Nanobody designs against a Weissella confusa lipid kinase family protein

The starting design is a nanobody that sits against a largely helical surface of a diacylglycerol/lipid kinase family protein from Weissella confusa, with its CDR3 along a neighbouring loop. All structures and binding effects described here are computed, and none has been measured. Residues are numbered sequentially along each chain, without an antibody numbering scheme.

Target sequence: MAKKMHYTFFVNPAARSGKSMVVWGEVEQFLKSTGVAFDSRLSTAPGELRKWAYQYAKYEDSADRQLVVVGGDGSLNEVINGLLLIQKEVSHWLIFQRDQETILHVLTVSQGRL

Starting nanobody: QVQLQESGGGLVQAGGSLRLSCAASGTTFNIFYKGWYRQAPGKERELVASILSSGTTDYADSVKGRFTISRDNAKNTVYLQMNSLKPEDTAVYYCAVLRISFSGGIPAKSYWGQGTQVTVSS

Co-folded model of the target and the binder:
Amino acid sequence: MAKKMHYTFFVNPAARSGKSMVVWGEVEQFLKSTGVAFDSRLSTAPGELRKWAYQYAKYEDSADRQLVVVGGDGSLNEVINGLLLIQKEVSHWLIFQRDQETILHVLTVSQGRL
Amino acid sequence: QVQLQESGGGLVQAGGSLRLSCAASGTTFNIFYKGWYRQAPGKERELVASILSSGTTDYADSVKGRFTISRDNAKNTVYLQMNSLKPEDTAVYYCAVLRISFSGGIPAKSYWGQGTQVTVSS
């Protein structure tokens, strides 16, 4: 069953020695060609991904949204740190990670109990 | 399912040290992320430190240089070494883990411990 999804991309363009920006360019081009609903934010400083993830988990997340991280392990770590400040259960997500080669991470967070 | 048990908290004088432990049991395969968070009365919960399965770490600015996160994968345990403790470090400290399926299609699940109190007297 296909869901109507909106994808929010958090991109660290400097990650993976610049490979993240190349991958992002290819993904963005594909998304625009298909009409998939998306938005993106490209980080420029350490800590931005963590702050955006916190705001996303607190104010933006919904059943119709998917969070995608384009970056390396450090980028993913920042995003998880931000998401977990809201103490949410992660309800829907898909991550492709292969050693240090993983560039796309799909995370969905829903409100959980403490 | 993953059960987390924190230990090592307590009362300590400013300038002292404590080592927190968090032992994971149950279905512990595919634990990707381990972290320490803290919450003081009347304040929002905040990140202290985190470590990925790869060894990549992150720290809150307020603890850099004083706290060290580490892990023992054979024991499914994560540690927080807290040095040069300050009264501002007084809080309940929580361990969190994220279990991830890298095959896709399976939801990730976060797990939290019950918390351990750390009190730093001046």

In CDR1, binder F32 and Y33 rest on target I80, and Y33 also lies against target N81 and L84, hydrogen bonding to N81. CDR2 residues S50, L52, S54, T56 and D58 meet target D73, N77 and N81. The framework joins in, with binder Y37 on target L84 and L85, and binder R45 on target Q87. CDR3 touches the target loop between E89 and I95. This design is the first baseline, the best design so far, on which each new one is built and against which it is judged.

1. Should K109H be considered a downgrade from the baseline? Yes, a predicted downgrade. In CDR3, binder K109 forms a salt bridge with target E89. Histidine is shorter and mostly uncharged, so it may be a poor partner for that glutamate, but the design yields no reliable pose in which to check.

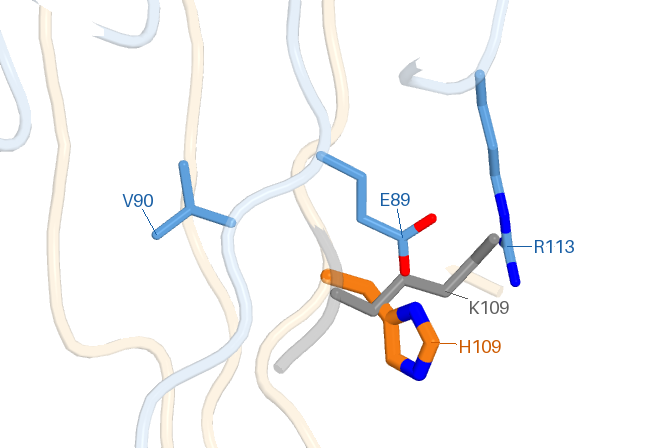
K109H is shown near target E89, V90 and R113, with the old side chain gray, the new one orange and the target's residues blue. In every panel, a dashed line is a polar contact in that particular model; the text counts only contacts that most of the models share.

2. Is I100F likely to make the binder stickier? No, it is predicted to be less sticky. Binder I100, in CDR3, rests against target I95. Phenylalanine is also hydrophobic, but its broad ring may fit that spot less well. Its placement is uncertain, and the baseline stands.

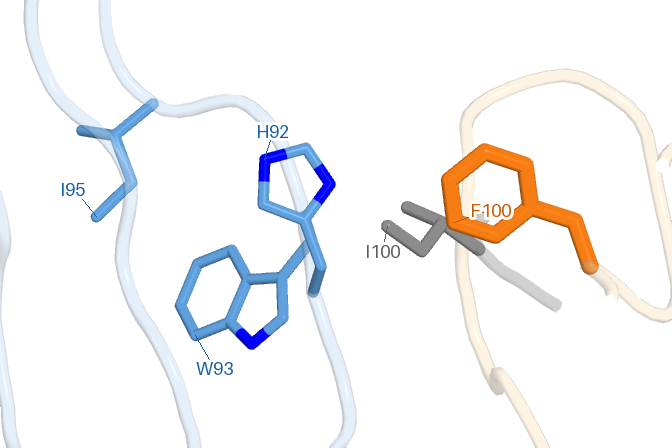
I100F is shown with target H92, W93 and I95.

3. Would R99S cost the binder some grip? Yes, its modelled grip loosens. Neither side chain at this CDR3 position keeps contact with the target, yet binder R45 leaves target Q87 and the salt bridge from binder K109 to target E89 disappears. The arginine may help shape CDR3 indirectly, and it stays.

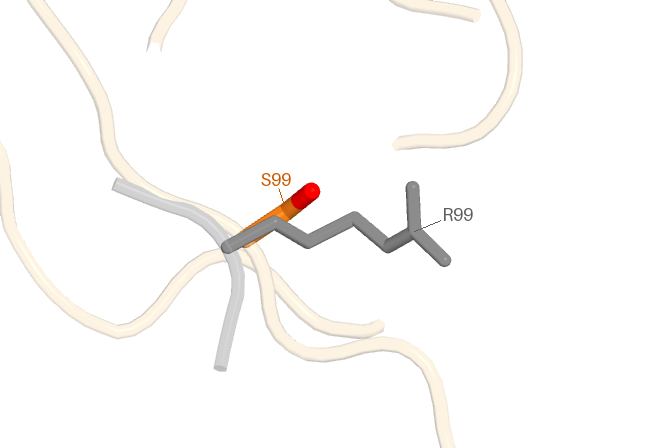
R99S is shown with no target residue close enough to draw.

4. Does Y33L+S50E+G105Y tend to improve or spoil binding? It is predicted to spoil it badly, and no dependable pose emerges. The design removes the binder's Y33 ring from target I80, N81 and L84, puts a charge where binder S50 hydrogen bonds to target N77 and N81, and enlarges a CDR3 glycine that only grazes target L94. Any of these could contribute.

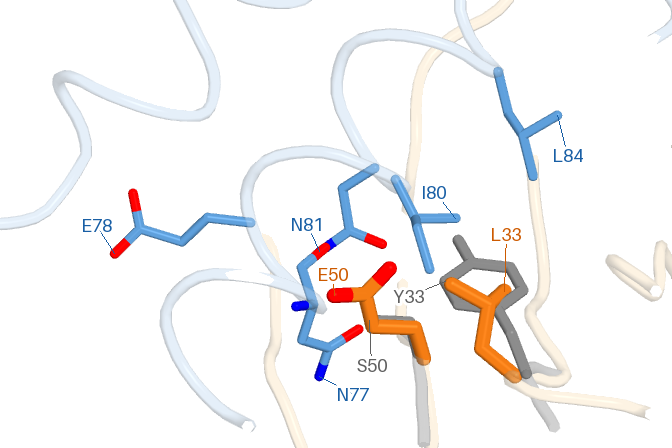
Y33L and S50E are laid onto the earlier design's pose beside target N77, E78, I80, N81 and L84.

5. Is Y33L alone a downgrade? Yes, a large predicted one, again without a trustworthy pose. Leucine remains hydrophobic but has neither tyrosine's flat ring to cover target I80 and L84 nor its hydroxyl to bond with target N81. That combination probably matters, since this substitution suffices for a severe loss.

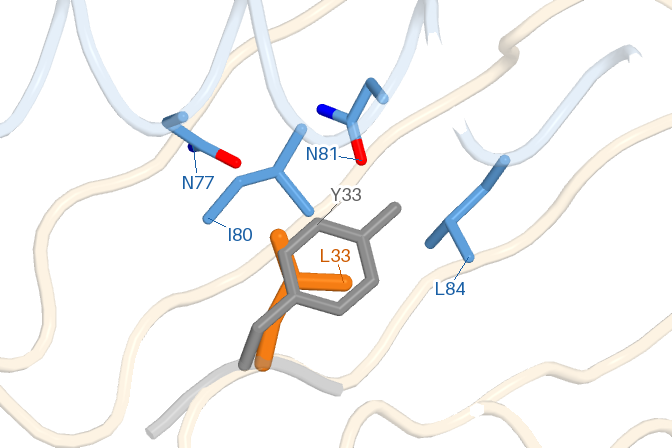
Y33L is shown with target N77, I80, N81 and L84.

6. Might S110T make the binder stickier? No, the prediction is less sticky. Binder S110, late in CDR3, only brushes target L84, K88 and E89. Threonine's extra methyl group could crowd this spot or alter the backbone, though the pose is too uncertain to tell. The starting design remains the baseline.

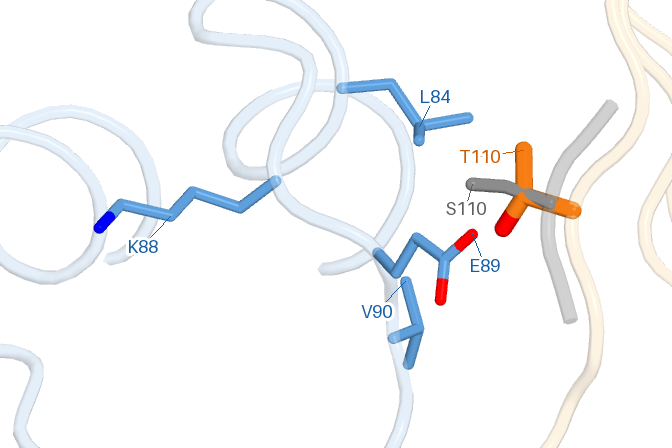
S110T is shown with target L84, K88, E89 and V90.

7. If F102P were made, would the binder lose grip? No, its grip is predicted to tighten. Binder F102 lies against target I95, whereas the proline has no lasting contact. In the framework, E44 gains a salt bridge with target K58 and L47 meets target R50, while binder R45 leaves target Q87. Proline restricts the backbone, so it may steady CDR3 in a shape that seats the nanobody better. F102P enters the baseline.

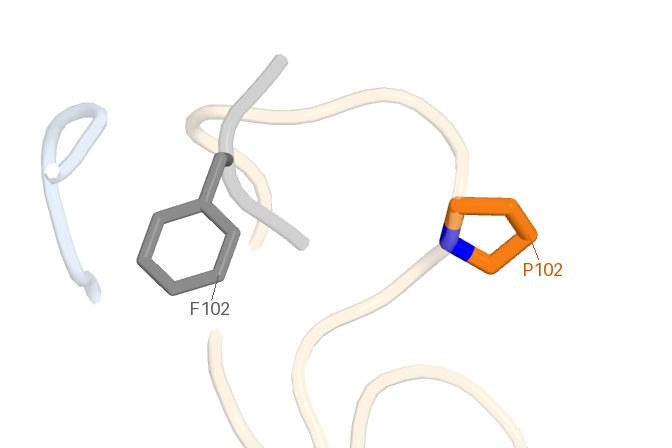
F102P is shown with the old binder laid onto the new pose and no target residue near enough to draw.

8. Does Y33S+S50R+G104R help or harm binding? It is expected to harm it greatly, and the binder cannot be placed reliably. Serine at binder position 33 is too small to cover target I80 and L84 as tyrosine does, and arginine at binder position 50 is bulky for a site bonding to target N77 and N81. Binder G104, in CDR3, has no stable contact to lose. The effects cannot be separated, and the baseline holds.

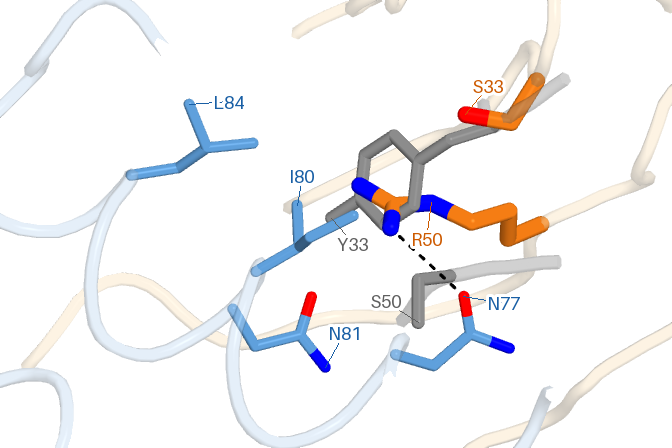
Y33S and S50R are shown with target N77, I80, N81 and L84.

9. Should T56S+G104R+A108Q count as a downgrade? No, it is a predicted upgrade. Binder S56 keeps threonine's contact with target D73 and adds a backbone hydrogen bond to target N77. Binder R104 reaches target W93, which glycine does not. At binder position 108, contact with target L94 gives way to a hydrogen bond between the glutamine's backbone and that of target V90. These gains may outweigh binder Y37 leaving target L84 and binder E44 leaving target K58. No single substitution can claim the credit, and all three carry forward.

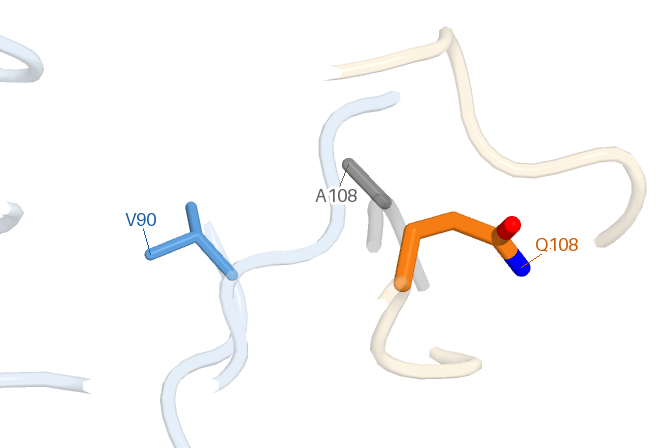
A108Q is shown beside target V90, with the old binder laid onto the new pose.

10. Is L52N+T57Q+G105Y likely to be stickier? No, it is modelled as less sticky. Binder L52 rests on target D73 and N77, but asparagine keeps only N77. Binder positions 57 and 105 lose their faint contacts. The pose shifts, and despite gains at target K58, H92 and L84, binder S50 loses its bond to target N77 while binder S54 and S56 let go of target D73. A loosened CDR2 plausibly explains the result, and the baseline stays.

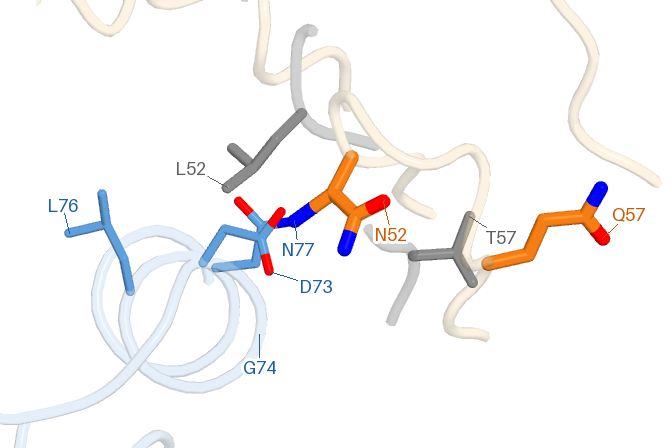
L52N and T57Q are shown with target D73, G74, L76 and N77.

11. Would F32Y+Y33H+S54L loosen the binder's grip? Yes, sharply, according to the prediction. Binder F32 lies on target I80 and H92, while its replacement has no consistent contact. Binder H33 bonds to target N77 and N81 and keeps I80, but misses L84. Binder L54 touches target D73 without serine's hydrogen bond. Binder Y37 gains contacts with target N81 and L84, apparently too little to compensate, and the design is dropped.

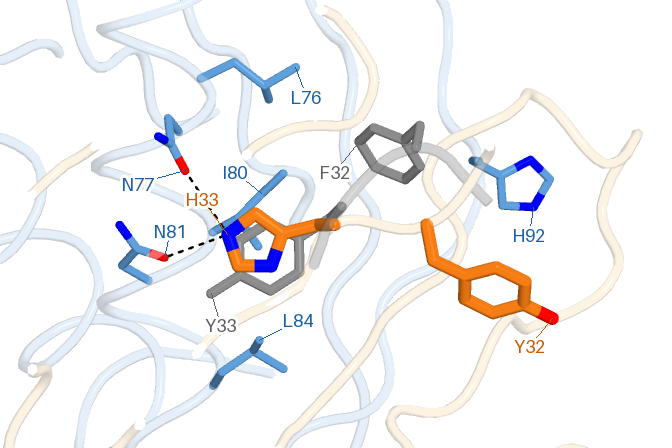
Y33H and F32Y are shown with target L76, N77, I80, N81, L84 and H92.

12. Does S110A tend to improve or spoil binding? It is predicted to improve it. In this baseline, binder S110 hydrogen bonds to the backbone of target K88, whereas alanine merely skims target L84, K88 and E89. Binder F32 leaves target I80 and gains L76, binder P102 meets target L94, and binder Y33 loses its packing against target N81. The local contacts do not explain the gain, though a smaller side chain may let the loops settle. S110A joins the baseline.

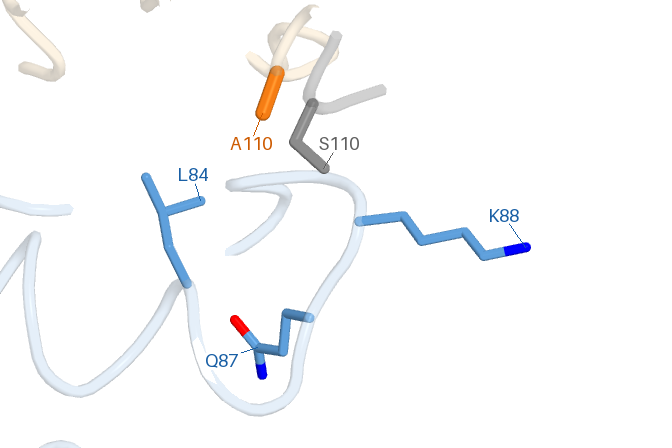
S110A is shown with target L84, Q87 and K88.

13. Is Q108M a step down from the baseline? Yes, a predicted step down. Methionine keeps the backbone bond to target V90 and adds packing against target V90 and H92. Other contacts appear at target I80, N81 and L84, but binder P102 leaves target L94. That loss may matter, although the contacts give no clear explanation. Glutamine stays.

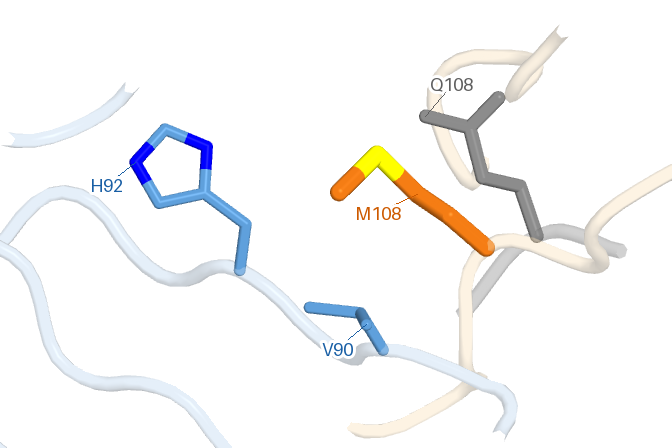
Q108M is shown with target V90 and H92.

14. Could Y33H+T57R+K109R make the binder stickier? No, it is computed to be far less sticky. Binder R109 forms a salt bridge with target E89, which lysine now scarcely reaches, and binder position 57 grazes target N77 either way. Binder H33 again bonds to target N77 and N81 while giving up L84. Losing tyrosine is the likeliest cause, given the other designs that replace it, but it is not isolated here. The baseline is unchanged.

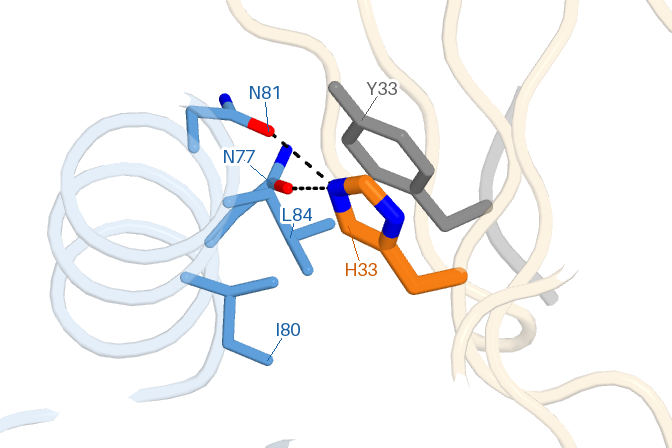
Y33H is shown with target N77, I80, N81 and L84.

15. Would I51L+S56D+A110D weaken the binder's hold? Yes, its modelled hold is far weaker. Binder position 51 stays marginal to target N77. Binder D56 trades the bond to target N77 for one to the backbone of target G74, and brings a negative charge close to target D73. Binder D110 gains contacts with target L84 and V90 and a salt bridge with target R113, but binder Q108 loses its bond to target V90 and binder P102 leaves target L94. Repulsion and a disturbed CDR3 may both contribute, and none of these substitutions is kept.

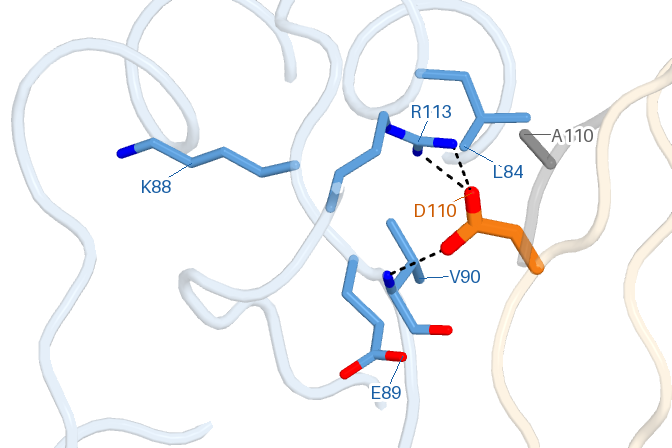
A110D is shown with target L84, K88, E89, V90 and R113.

16. Does the P102G substitution tend to improve or spoil binding to the target? It is expected to spoil it. Binder P102 now rests on target I80 and L94, and glycine keeps neither contact. Binder F32 also moves from target L76 back to I80. Glycine removes both the ring and the backbone restraint, so proline probably offers more than simply being smaller than phenylalanine. It stays.

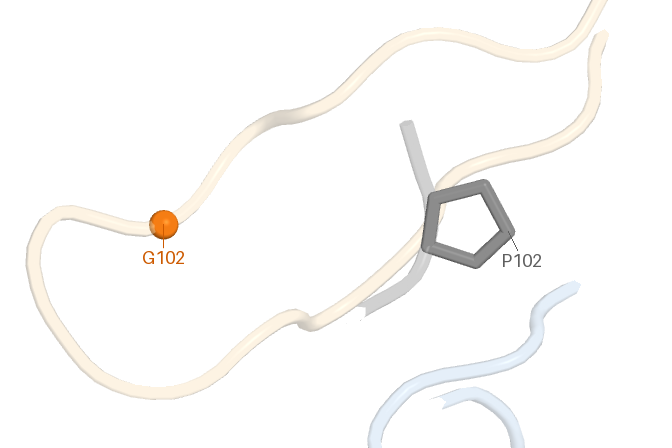
P102G is shown with the old binder laid onto the new pose and no target residue within drawing range.

The best design overall is design 12, carrying T56S+F102P+G104R+A108Q+S110A. It is predicted to bind far better than the start, with a confidently modelled interface.

Final nanobody: QVQLQESGGGLVQAGGSLRLSCAASGTTFNIFYKGWYRQAPGKERELVASILSSGSTDYADSVKGRFTISRDNAKNTVYLQMNSLKPEDTAVYYCAVLRISPSRGIPQKAYWGQGTQVTVSS

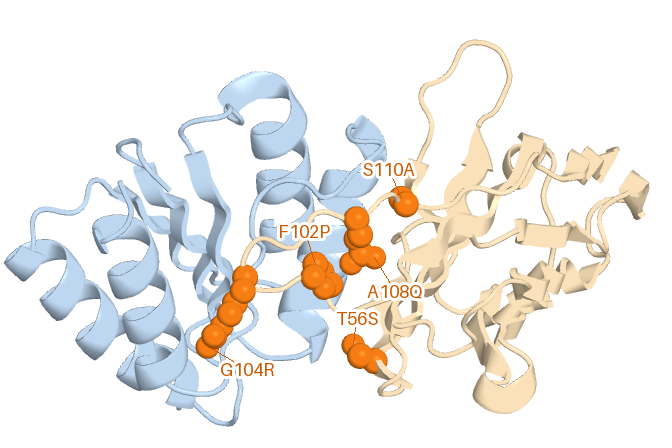
The whole final complex is shown with the target pale blue, the binder pale orange and the side chains that differ from the start as orange spheres.

What does this target want from a binder? The predictions favor tyrosine at binder position 33, covering target I80 and L84 while bonding to N81. Every design that replaces it fares far worse. Around it, the best model has hydrophobic F32 on target L76, L98 on target I80, and framework Y37 and W112 on target L85 and L84.

In CDR2, the predictions favor small serines at 50, 54 and 56, with L52, against target D73, N77 and N81, and binder D58 paired with target R50. In CDR3, they favor proline at 102, glutamine over methionine at 108 and alanine at 110, with R99, I100 and K109 retained. Binder R104, which ends up on target V106, is supported only as part of a combination.

The predictions argue against losing Y33 or putting glycine at binder position 102 and, less certainly, against a large charged residue at binder position 50 or an acidic one beside target D73. Extra contacts or a new salt bridge do not by themselves ensure better predicted binding.